# Side-chain replacements in a nanobody against a fish C-C chemokine

The target is chemokine (C-C motif) ligand 33, duplicate 3 precursor, from Cypriniformes.

Target sequence: MRASSVFLLLGLTVLMAWTSEAQPAIPEPCCFNFIDFPIPANKVVSAVRTVSRCAVKGIVVTTPRTQFCVKPDEDWIKPIMEKQQ

Starting nanobody (VHH), numbered sequentially along the chain: ELQLVESGGGLVQAGGSLTVSCAASGRTFSSYYMGWSRQAPGKERELVAGITTDGRTVYADSVKGRFTISRDNAKNTLYLQMNSLKPEDTAMYYCAAWRDSRGWVFILNGYAYWGQGTQVTVSG

In silico complex, binder last:
């Protein structure tokens, strides 16, 4: 992704019309493996479902230390997901 | 920089089998999560199989039981064995590598190396 500038965006319309501003891509987290232990709700910063382009469905739980992958059918994750919405 | 080159694609009859391979060079292959994605005409690229640095595997429901991902770290090669092929499996197949961050999560649209792809066409 190229950084944009005001003059370049205006002056290079033919070839650079395809360029976007330096927009951050929205990260698409995916999971290859899953934890088998619960995370205390007070340590959860966020919990976000994986996108359909991932191979498997998961919930990405962010804590202050790291991110984890959680199976979506775990009972302990369901109240956490309801609060995040 | 990791370089990835796919091979082994071709035309196969429905119900047939095919193995595609991905040769890696340029960096230590064994430190990457690896995967196979595919893109059919008019569709989004989707990850169909993945394998961790220590050999754990995941599969999309559409291919589970039919496809087998494997890696040979000594040969820097990733494989996808495709059995019971269906016309719906017709796609360009791409090898991909993500850095192992010692976590549980990888970013599908970030920090990845991709090959140029190999075409698999399933007829009948």
């Amino acid at each position: 992704m190229r950084a944009s500038s005001v003059f370049l965006l205006l002056g290079l319309t033919v070839l650079m019309a395809w360029t976007s501003e330096a927009q951050p891509a929205i990260p698409e987290p995916c999971c290859f493996n899953f934890i088998d232990f619960p995370i205390p709700a007070n340590k959860v910063v966020s919990a976000v479902r994986t996108v359909s382009r991932c191979a498997v469905k998961g919930i990405v739980v962010t804590t202050p230390r790291t991110q984890f992958c959680v199976k979506p059918d775990e009972d302990w994750i369901k109240p956490i997901m309801e609060k995040q919405q | 920089e990791l370089q990835l080159v796919e091979s082994g694609g071709g035309l196969v009859q429905a119900g047939g089998s095919l193995t595609v391979s991905c040769a890696a060079s340029g960096r230590t292959f064994s430190s990457y999560y690896m995967g196979w994605s595919r893109q059919a005409p008019g569709k989004e690229r989707e990850l169909v199989a993945g394998i961790t640095t220590d050999g754990r595997t995941v599969y999309a429901d559409s291919v589970k039981g039919r496809f087998t991902i494997s890696r040979d770290n000594a040969k820097n090669t990733l494989y996808l064995q495709m059995n019971s092929l269906k016309p719906e499996d017709t796609a360009m197949y791409y090898c991909a590598a993500w850095r192992d961050s010692r976590g549980w999560v990888f970013i599908l649209n970030g920090y990845a190396y991709w090959g140029q792809g190999t075409q698999v066409t399933v007829s009948g």

All structures and effects on binding described here are computed predictions, not measurements.

## 1. N109Y

The first design puts tyrosine in place of the nanobody's N109, a CDR3 residue that hydrogen-bonds to the target backbone at I26 and E28 and rests against target P27 and E28. It scores below the starting design, which remains the baseline. The variant has no reliable pose, but a bulky ring probably cannot reproduce the short amide's close fit to the backbone.

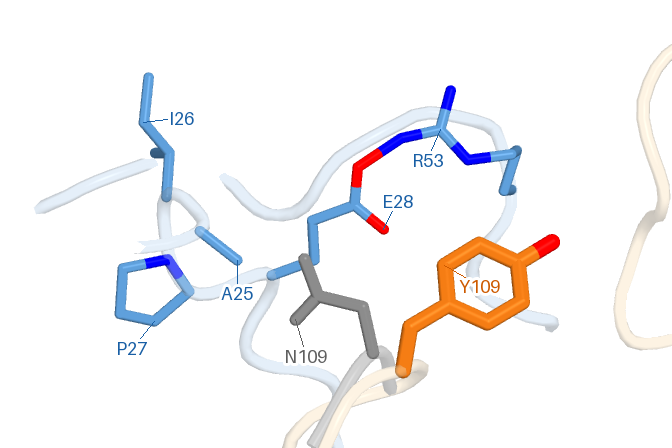
N109Y laid onto the earlier pose, with the old side chain gray, the new one orange and target I26, P27 and E28 among the residues in blue. These views use one predicted model apiece and draw its polar contacts as dashes; the discussion ignores those that don't recur across predictions.

## 2. F106V

In CDR3, F106 makes a backbone hydrogen bond with target C30 and contacts target C30, C31 and F32. With valine here, the nanobody is predicted to bind more tightly, and F106V enters the baseline.

V106 keeps the hydrogen bond and the contact with target F32. Elsewhere, nanobody W98 now meets target F32, and nanobody N109 reaches target P24. Valine's branched side chain suits an extended backbone, and its smaller size may let its neighbors settle closer.

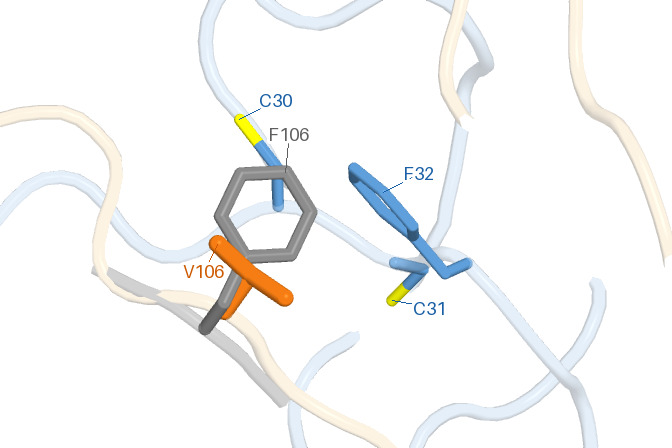
F106V beside target C30, C31 and F32.

## 3. G50Y

G50 in CDR2 only grazes target F32. Replacing it with tyrosine is predicted to be severely damaging. No dependable pose emerges, though crowding is a plausible cause: by having no side chain, glycine may leave room that the target's ring needs.

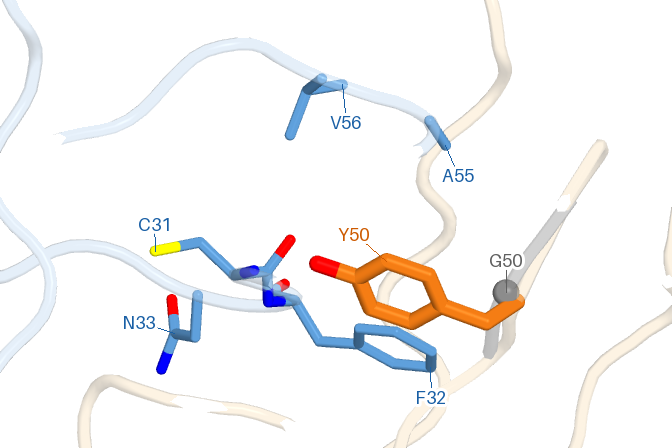
G50Y laid onto the earlier pose, near target F32, A55 and V56.

## 4. W98T

This design puts threonine at CDR3 position 98, where tryptophan lies against target F32. The calculation strongly disfavors it. The new contacts are uncertain, but threonine is probably too short to replace the broad nonpolar surface that tryptophan offers a phenyl ring.

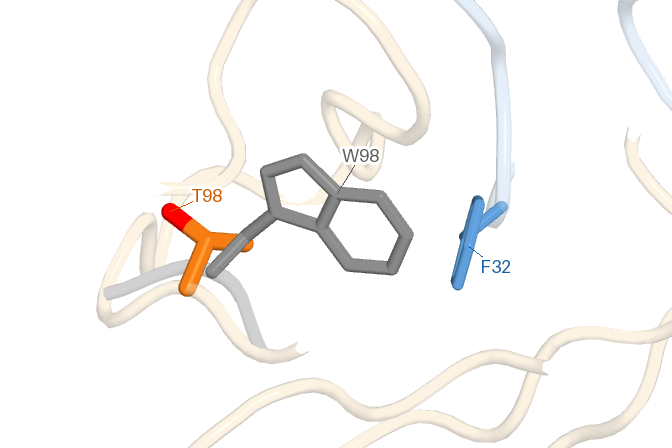
W98T laid onto the earlier pose, with target F32.

## 5. Y33M/L108R

Y33 in CDR1 contacts target F32. L108 in CDR3 forms a backbone hydrogen bond with target E28 and sits against target E28, C30 and R53. With methionine and arginine in their respective places, the design scores far below the baseline.

The complex cannot be modelled with confidence. Losing an aromatic partner for target F32 could hurt, as could bringing a positive charge near target R53, and this design cannot separate the two.

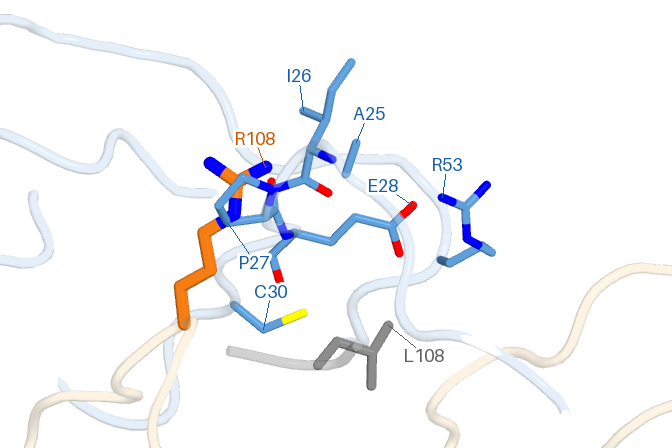
L108R laid onto the earlier pose, near target E28, C30 and R53.

## 6. Y59H

Y59 in CDR2, which lightly brushes target A55 and V56, becomes histidine. The replacement is predicted to be advantageous, making the baseline Y59H/F106V. H59 touches the same two residues just as lightly, while nanobody N109 loses its contact with target P24. These contacts do not explain the gain.

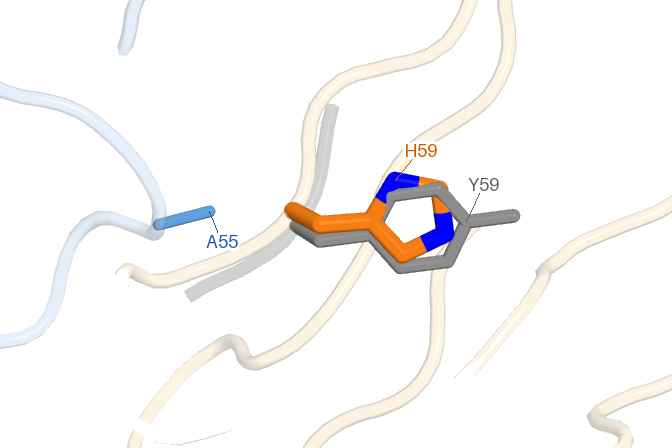
Y59H beside target A55.

## 7. W104R

W104 in CDR3 spreads across target N33, F34, I35, F68 and C69, and its backbone hydrogen-bonds to that of target F32. An arginine here is predicted to make the nanobody bind much more weakly. With no trustworthy pose, the reason is tentative: a long, charged side chain may be costly to bury against this largely nonpolar patch.

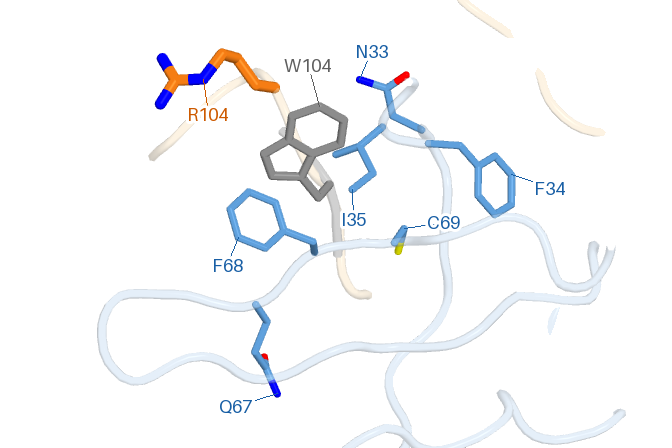
W104R laid onto the earlier pose, near target F34, I35 and F68.

## 8. V58R

In CDR2, V58 nestles against target F32 and V56. Exchanging it for arginine is heavily disfavored by the calculation. Where the arginine would sit is unresolved, but both its length and its charge seem ill suited to a space beside two hydrophobic side chains.

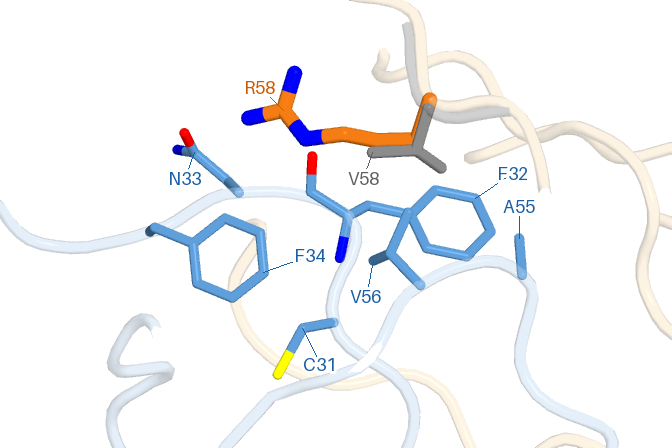
V58R laid onto the earlier pose, near target F32, A55 and V56.

## 9. L108N

Here asparagine replaces L108, the CDR3 residue that pairs with the backbone of target E28 and also contacts target C30 and R53. The result scores far below the baseline and yields no reliable pose. Asparagine is close to leucine in size but polar, which suggests that this position needs a nonpolar surface.

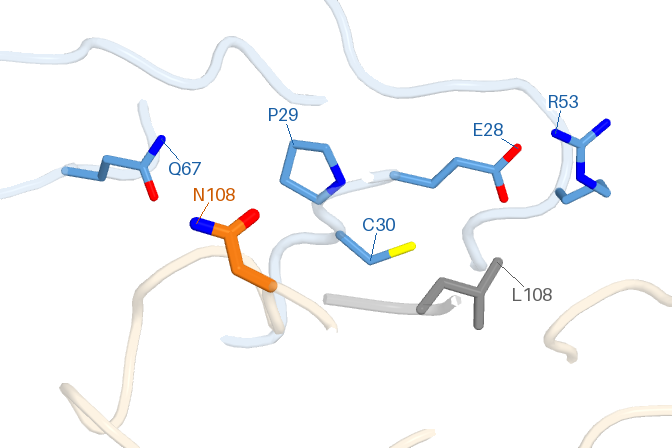
L108N laid onto the earlier pose, near target E28, C30 and R53.

## 10. R56Y

R56 in CDR2 makes only glancing contact with target N33 in the current baseline. Tyrosine at this position is predicted to be highly damaging. The variant's placement is uncertain, and so slight an original contact does not account for so large a loss.

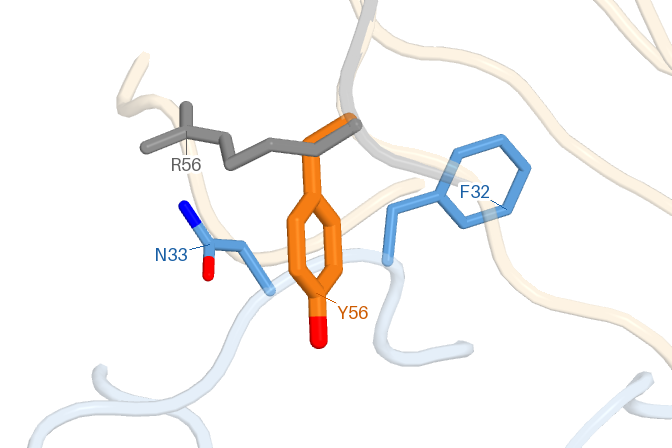
R56Y with target F32 and N33.

## 11. V58F

This design enlarges V58, the CDR2 neighbor of target F32 and V56, to phenylalanine. It is predicted to bind far more weakly than the baseline.

F58 keeps both contacts and adds target A55, while nanobody R102 comes to rest on target T66. More contact need not mean a better fit: the ring may be too large for the site and disturb the packing around it.

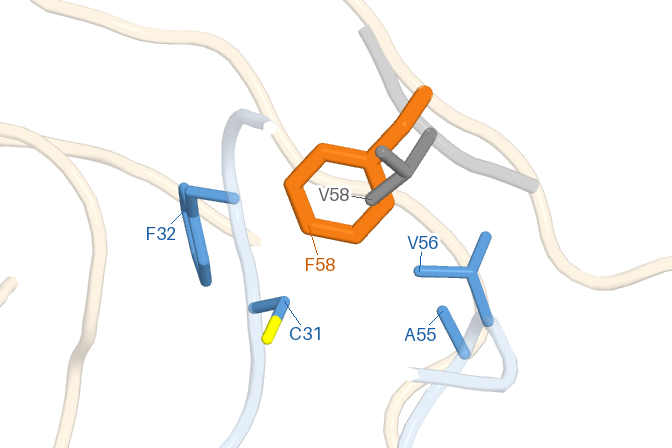
V58F among target C31, F32, A55 and V56.

## 12. W104G/L108I

Two CDR3 residues change together. W104 covers target N33, F34, I35, F68 and C69, and L108 lies against target E28, C30 and R53. The calculation favors the pair of replacements, and the baseline becomes Y59H/W104G/F106V/L108I.

G104 gives up all of the tryptophan's packing but retains its backbone hydrogen bond with target F32. I108 keeps its backbone bond with target E28 and still contacts target E28 and C30, though no longer R53. Nanobody V105 gains a contact with target V60.

Glycine may let the loop relax, and isoleucine may steady its extended shape, but neither can be credited alone. Since the tryptophan is dispensable here, W104R probably suffers more from the arginine it adds than from the ring it removes.

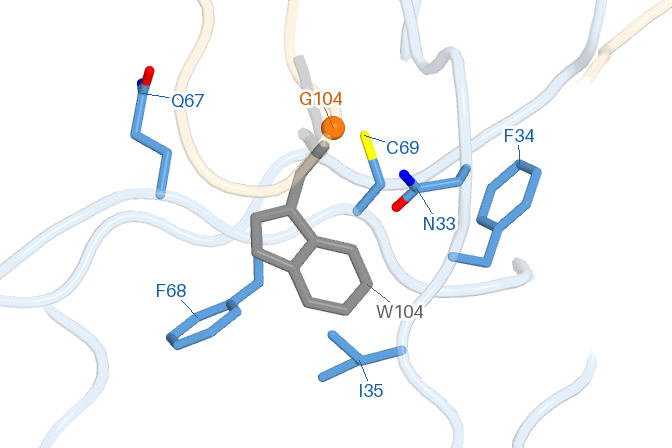
W104G beside target N33, F34, I35, F68 and C69.

## 13. H59R

H59 in CDR2 sits at the fringe of target A55 and V56. Arginine is predicted to be tolerated, scoring about level with the baseline, which keeps histidine. R59 makes the same marginal contacts, so its charge can probably stay in solvent.

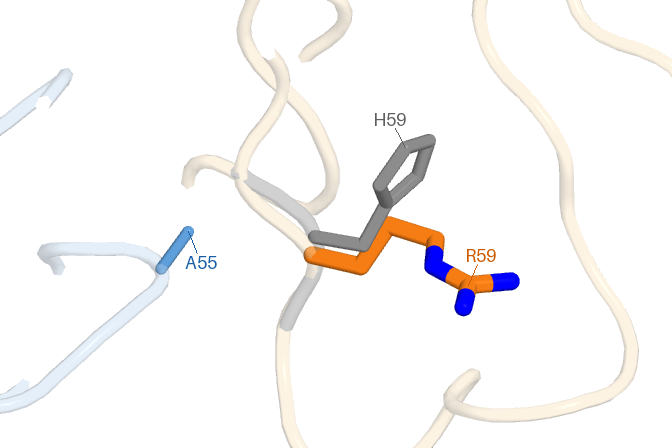
H59R beside target A55.

## 14. N109T

Threonine now replaces N109, which hydrogen-bonds from CDR3 to the backbone of target I26 and E28 and leans on target P27 and E28. This design is disfavored by the calculation. T109 preserves the hydrogen bonds but loses the contact with target P27, suggesting that asparagine's shape matters along with its polarity.

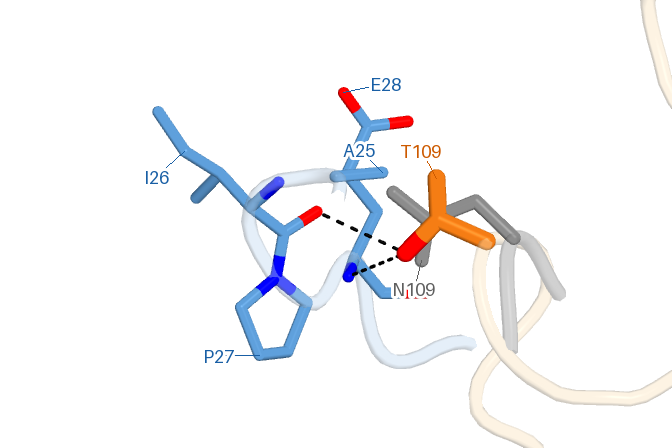
N109T alongside target A25, I26, P27 and E28.

## 15. V58I/V106G

V58 in CDR2 contacts target F32 and V56, while V106 in CDR3 touches target F32 and pairs with the backbone of target C30. Changing them to isoleucine and glycine is predicted to be very damaging.

I58 adds a contact with target A55, but G106 loses the backbone bond and hardly reaches the target. Nanobody V105 also loses target V60, and nanobody I107 loses target P27 and P29. The pattern suggests that a flexible glycine loosens CDR3, although extra bulk at position 58 may contribute too.

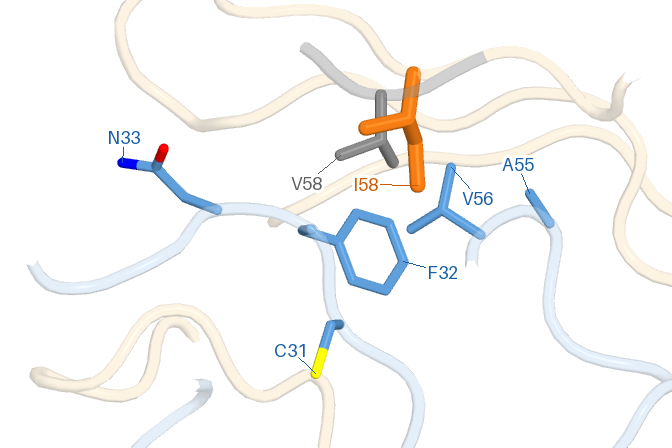
V58I near target F32, A55 and V56.

## 16. T52S/R56S

In the present baseline, CDR2 rests T52 against target F32 and N33, and R56 against target N33. With both shortened to serine, the nanobody is predicted to bind much more weakly. No convincing pose is found. The smaller side chains may leave this target loop poorly covered, but the share due to each is unknown.

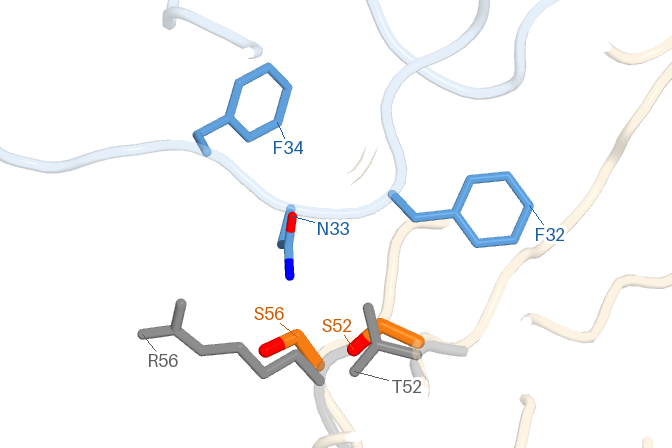
T52S/R56S with target F32, N33 and F34.

## 17. R102S

R102 in CDR3 skims target T66 and Q67. Its replacement by serine scores below the baseline, even though S102 forms a hydrogen bond to target T66. An exposed hydrogen bond competes with water and may be worth little, but the contacts leave the loss itself unexplained.

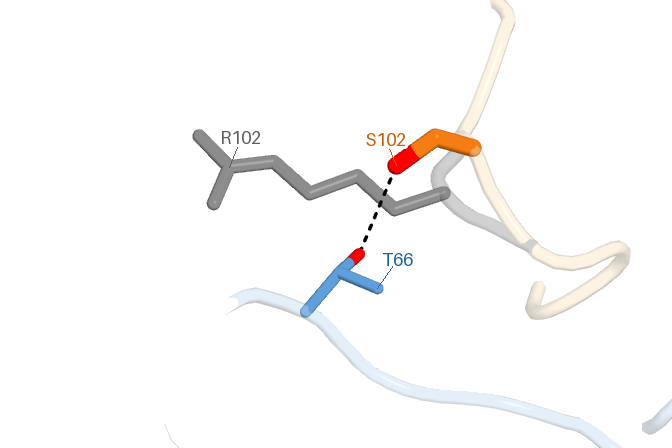
R102S beside target T66.

## 18. I51Y

I51 in CDR2 has only a faint contact with target F32. Tyrosine is predicted to be tolerated, with no clear change, and is not carried forward. Y51 engages target F32 no more than isoleucine does, so the side chain probably points away from the interface.

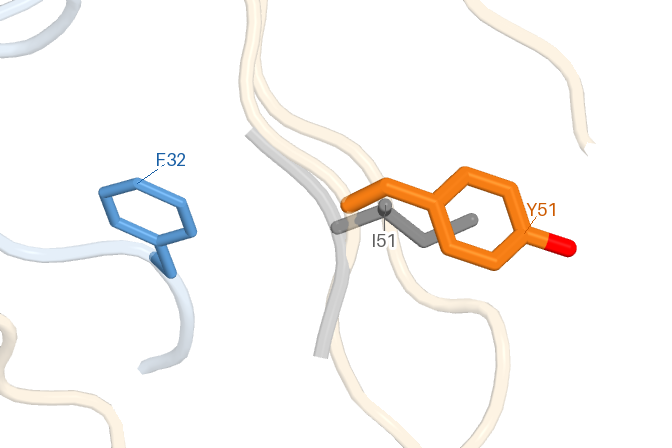
I51Y with target F32.

## 19. G103N/N109F

Within CDR3, G103 lies at the edge of target N33, Q67, F68 and C69, while N109 contacts target P27 and hydrogen-bonds to the backbone of target I26 and E28. The design with asparagine at 103 and phenylalanine at 109 scores far below the baseline.

N103 gains a hydrogen bond to the backbone of target Q67. F109 loses the original hydrogen bonds and lies against target R53 instead. That loss is a plausible cause, given that other replacements of N109 are also disfavored, but G103N is not tested alone.

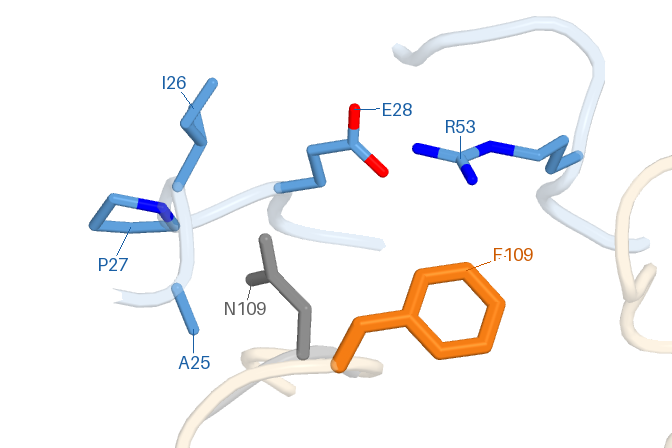
N109F near target I26, P27, E28 and R53.

## The resulting nanobody

The best design is number 12, which carries Y59H/W104G/F106V/L108I. It is predicted to bind far more tightly than the starting nanobody, and its interface is modelled with moderate confidence.

Final sequence: ELQLVESGGGLVQAGGSLTVSCAASGRTFSSYYMGWSRQAPGKERELVAGITTDGRTVHADSVKGRFTISRDNAKNTLYLQMNSLKPEDTAMYYCAAWRDSRGGVVIINGYAYWGQGTQVTVSG

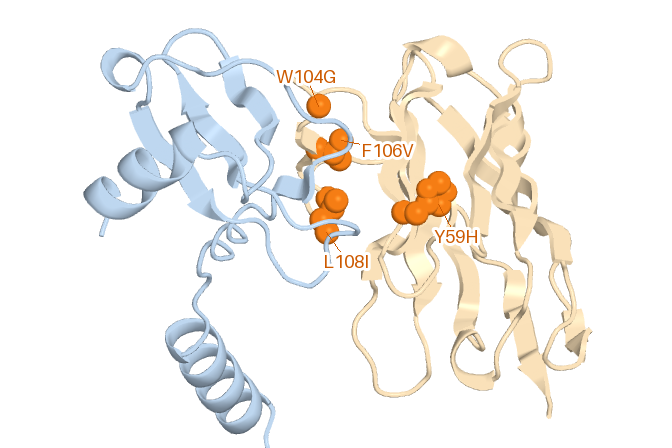
The whole final complex, with the target pale blue, the nanobody pale orange and the side chains that differ from the start as orange spheres.

## What this target wants from a binder

The predictions favor a CDR3 that runs along the target backbone, with nanobody positions 104, 106 and 108 hydrogen-bonded to target F32, C30 and E28. Compact, branched, nonpolar residues suit positions 105 to 108, and glycine at 104 is favored together with isoleucine at 108. Asparagine is the best residue tried at 109, where it meets the backbone of target I26 and E28.

Target F32 is the other focus, surrounded by nanobody Y33, L47, T52, V58, W98 and V106. Here the calculation prefers a large aromatic at 98, valine at 58 and 106, and glycine at 50. It also prefers to keep arginine at 56 and 102, for unclear reasons. Framework E44 forms a modelled salt bridge with target R53, though no replacement tests its value.

There is some freedom at nanobody position 51, and histidine or arginine serves at 59. The predictions argue against arginine at 58 or 104, a polar residue at 108, and aromatic rings at 50, 56, 58 or 109, even where a larger side chain adds contacts.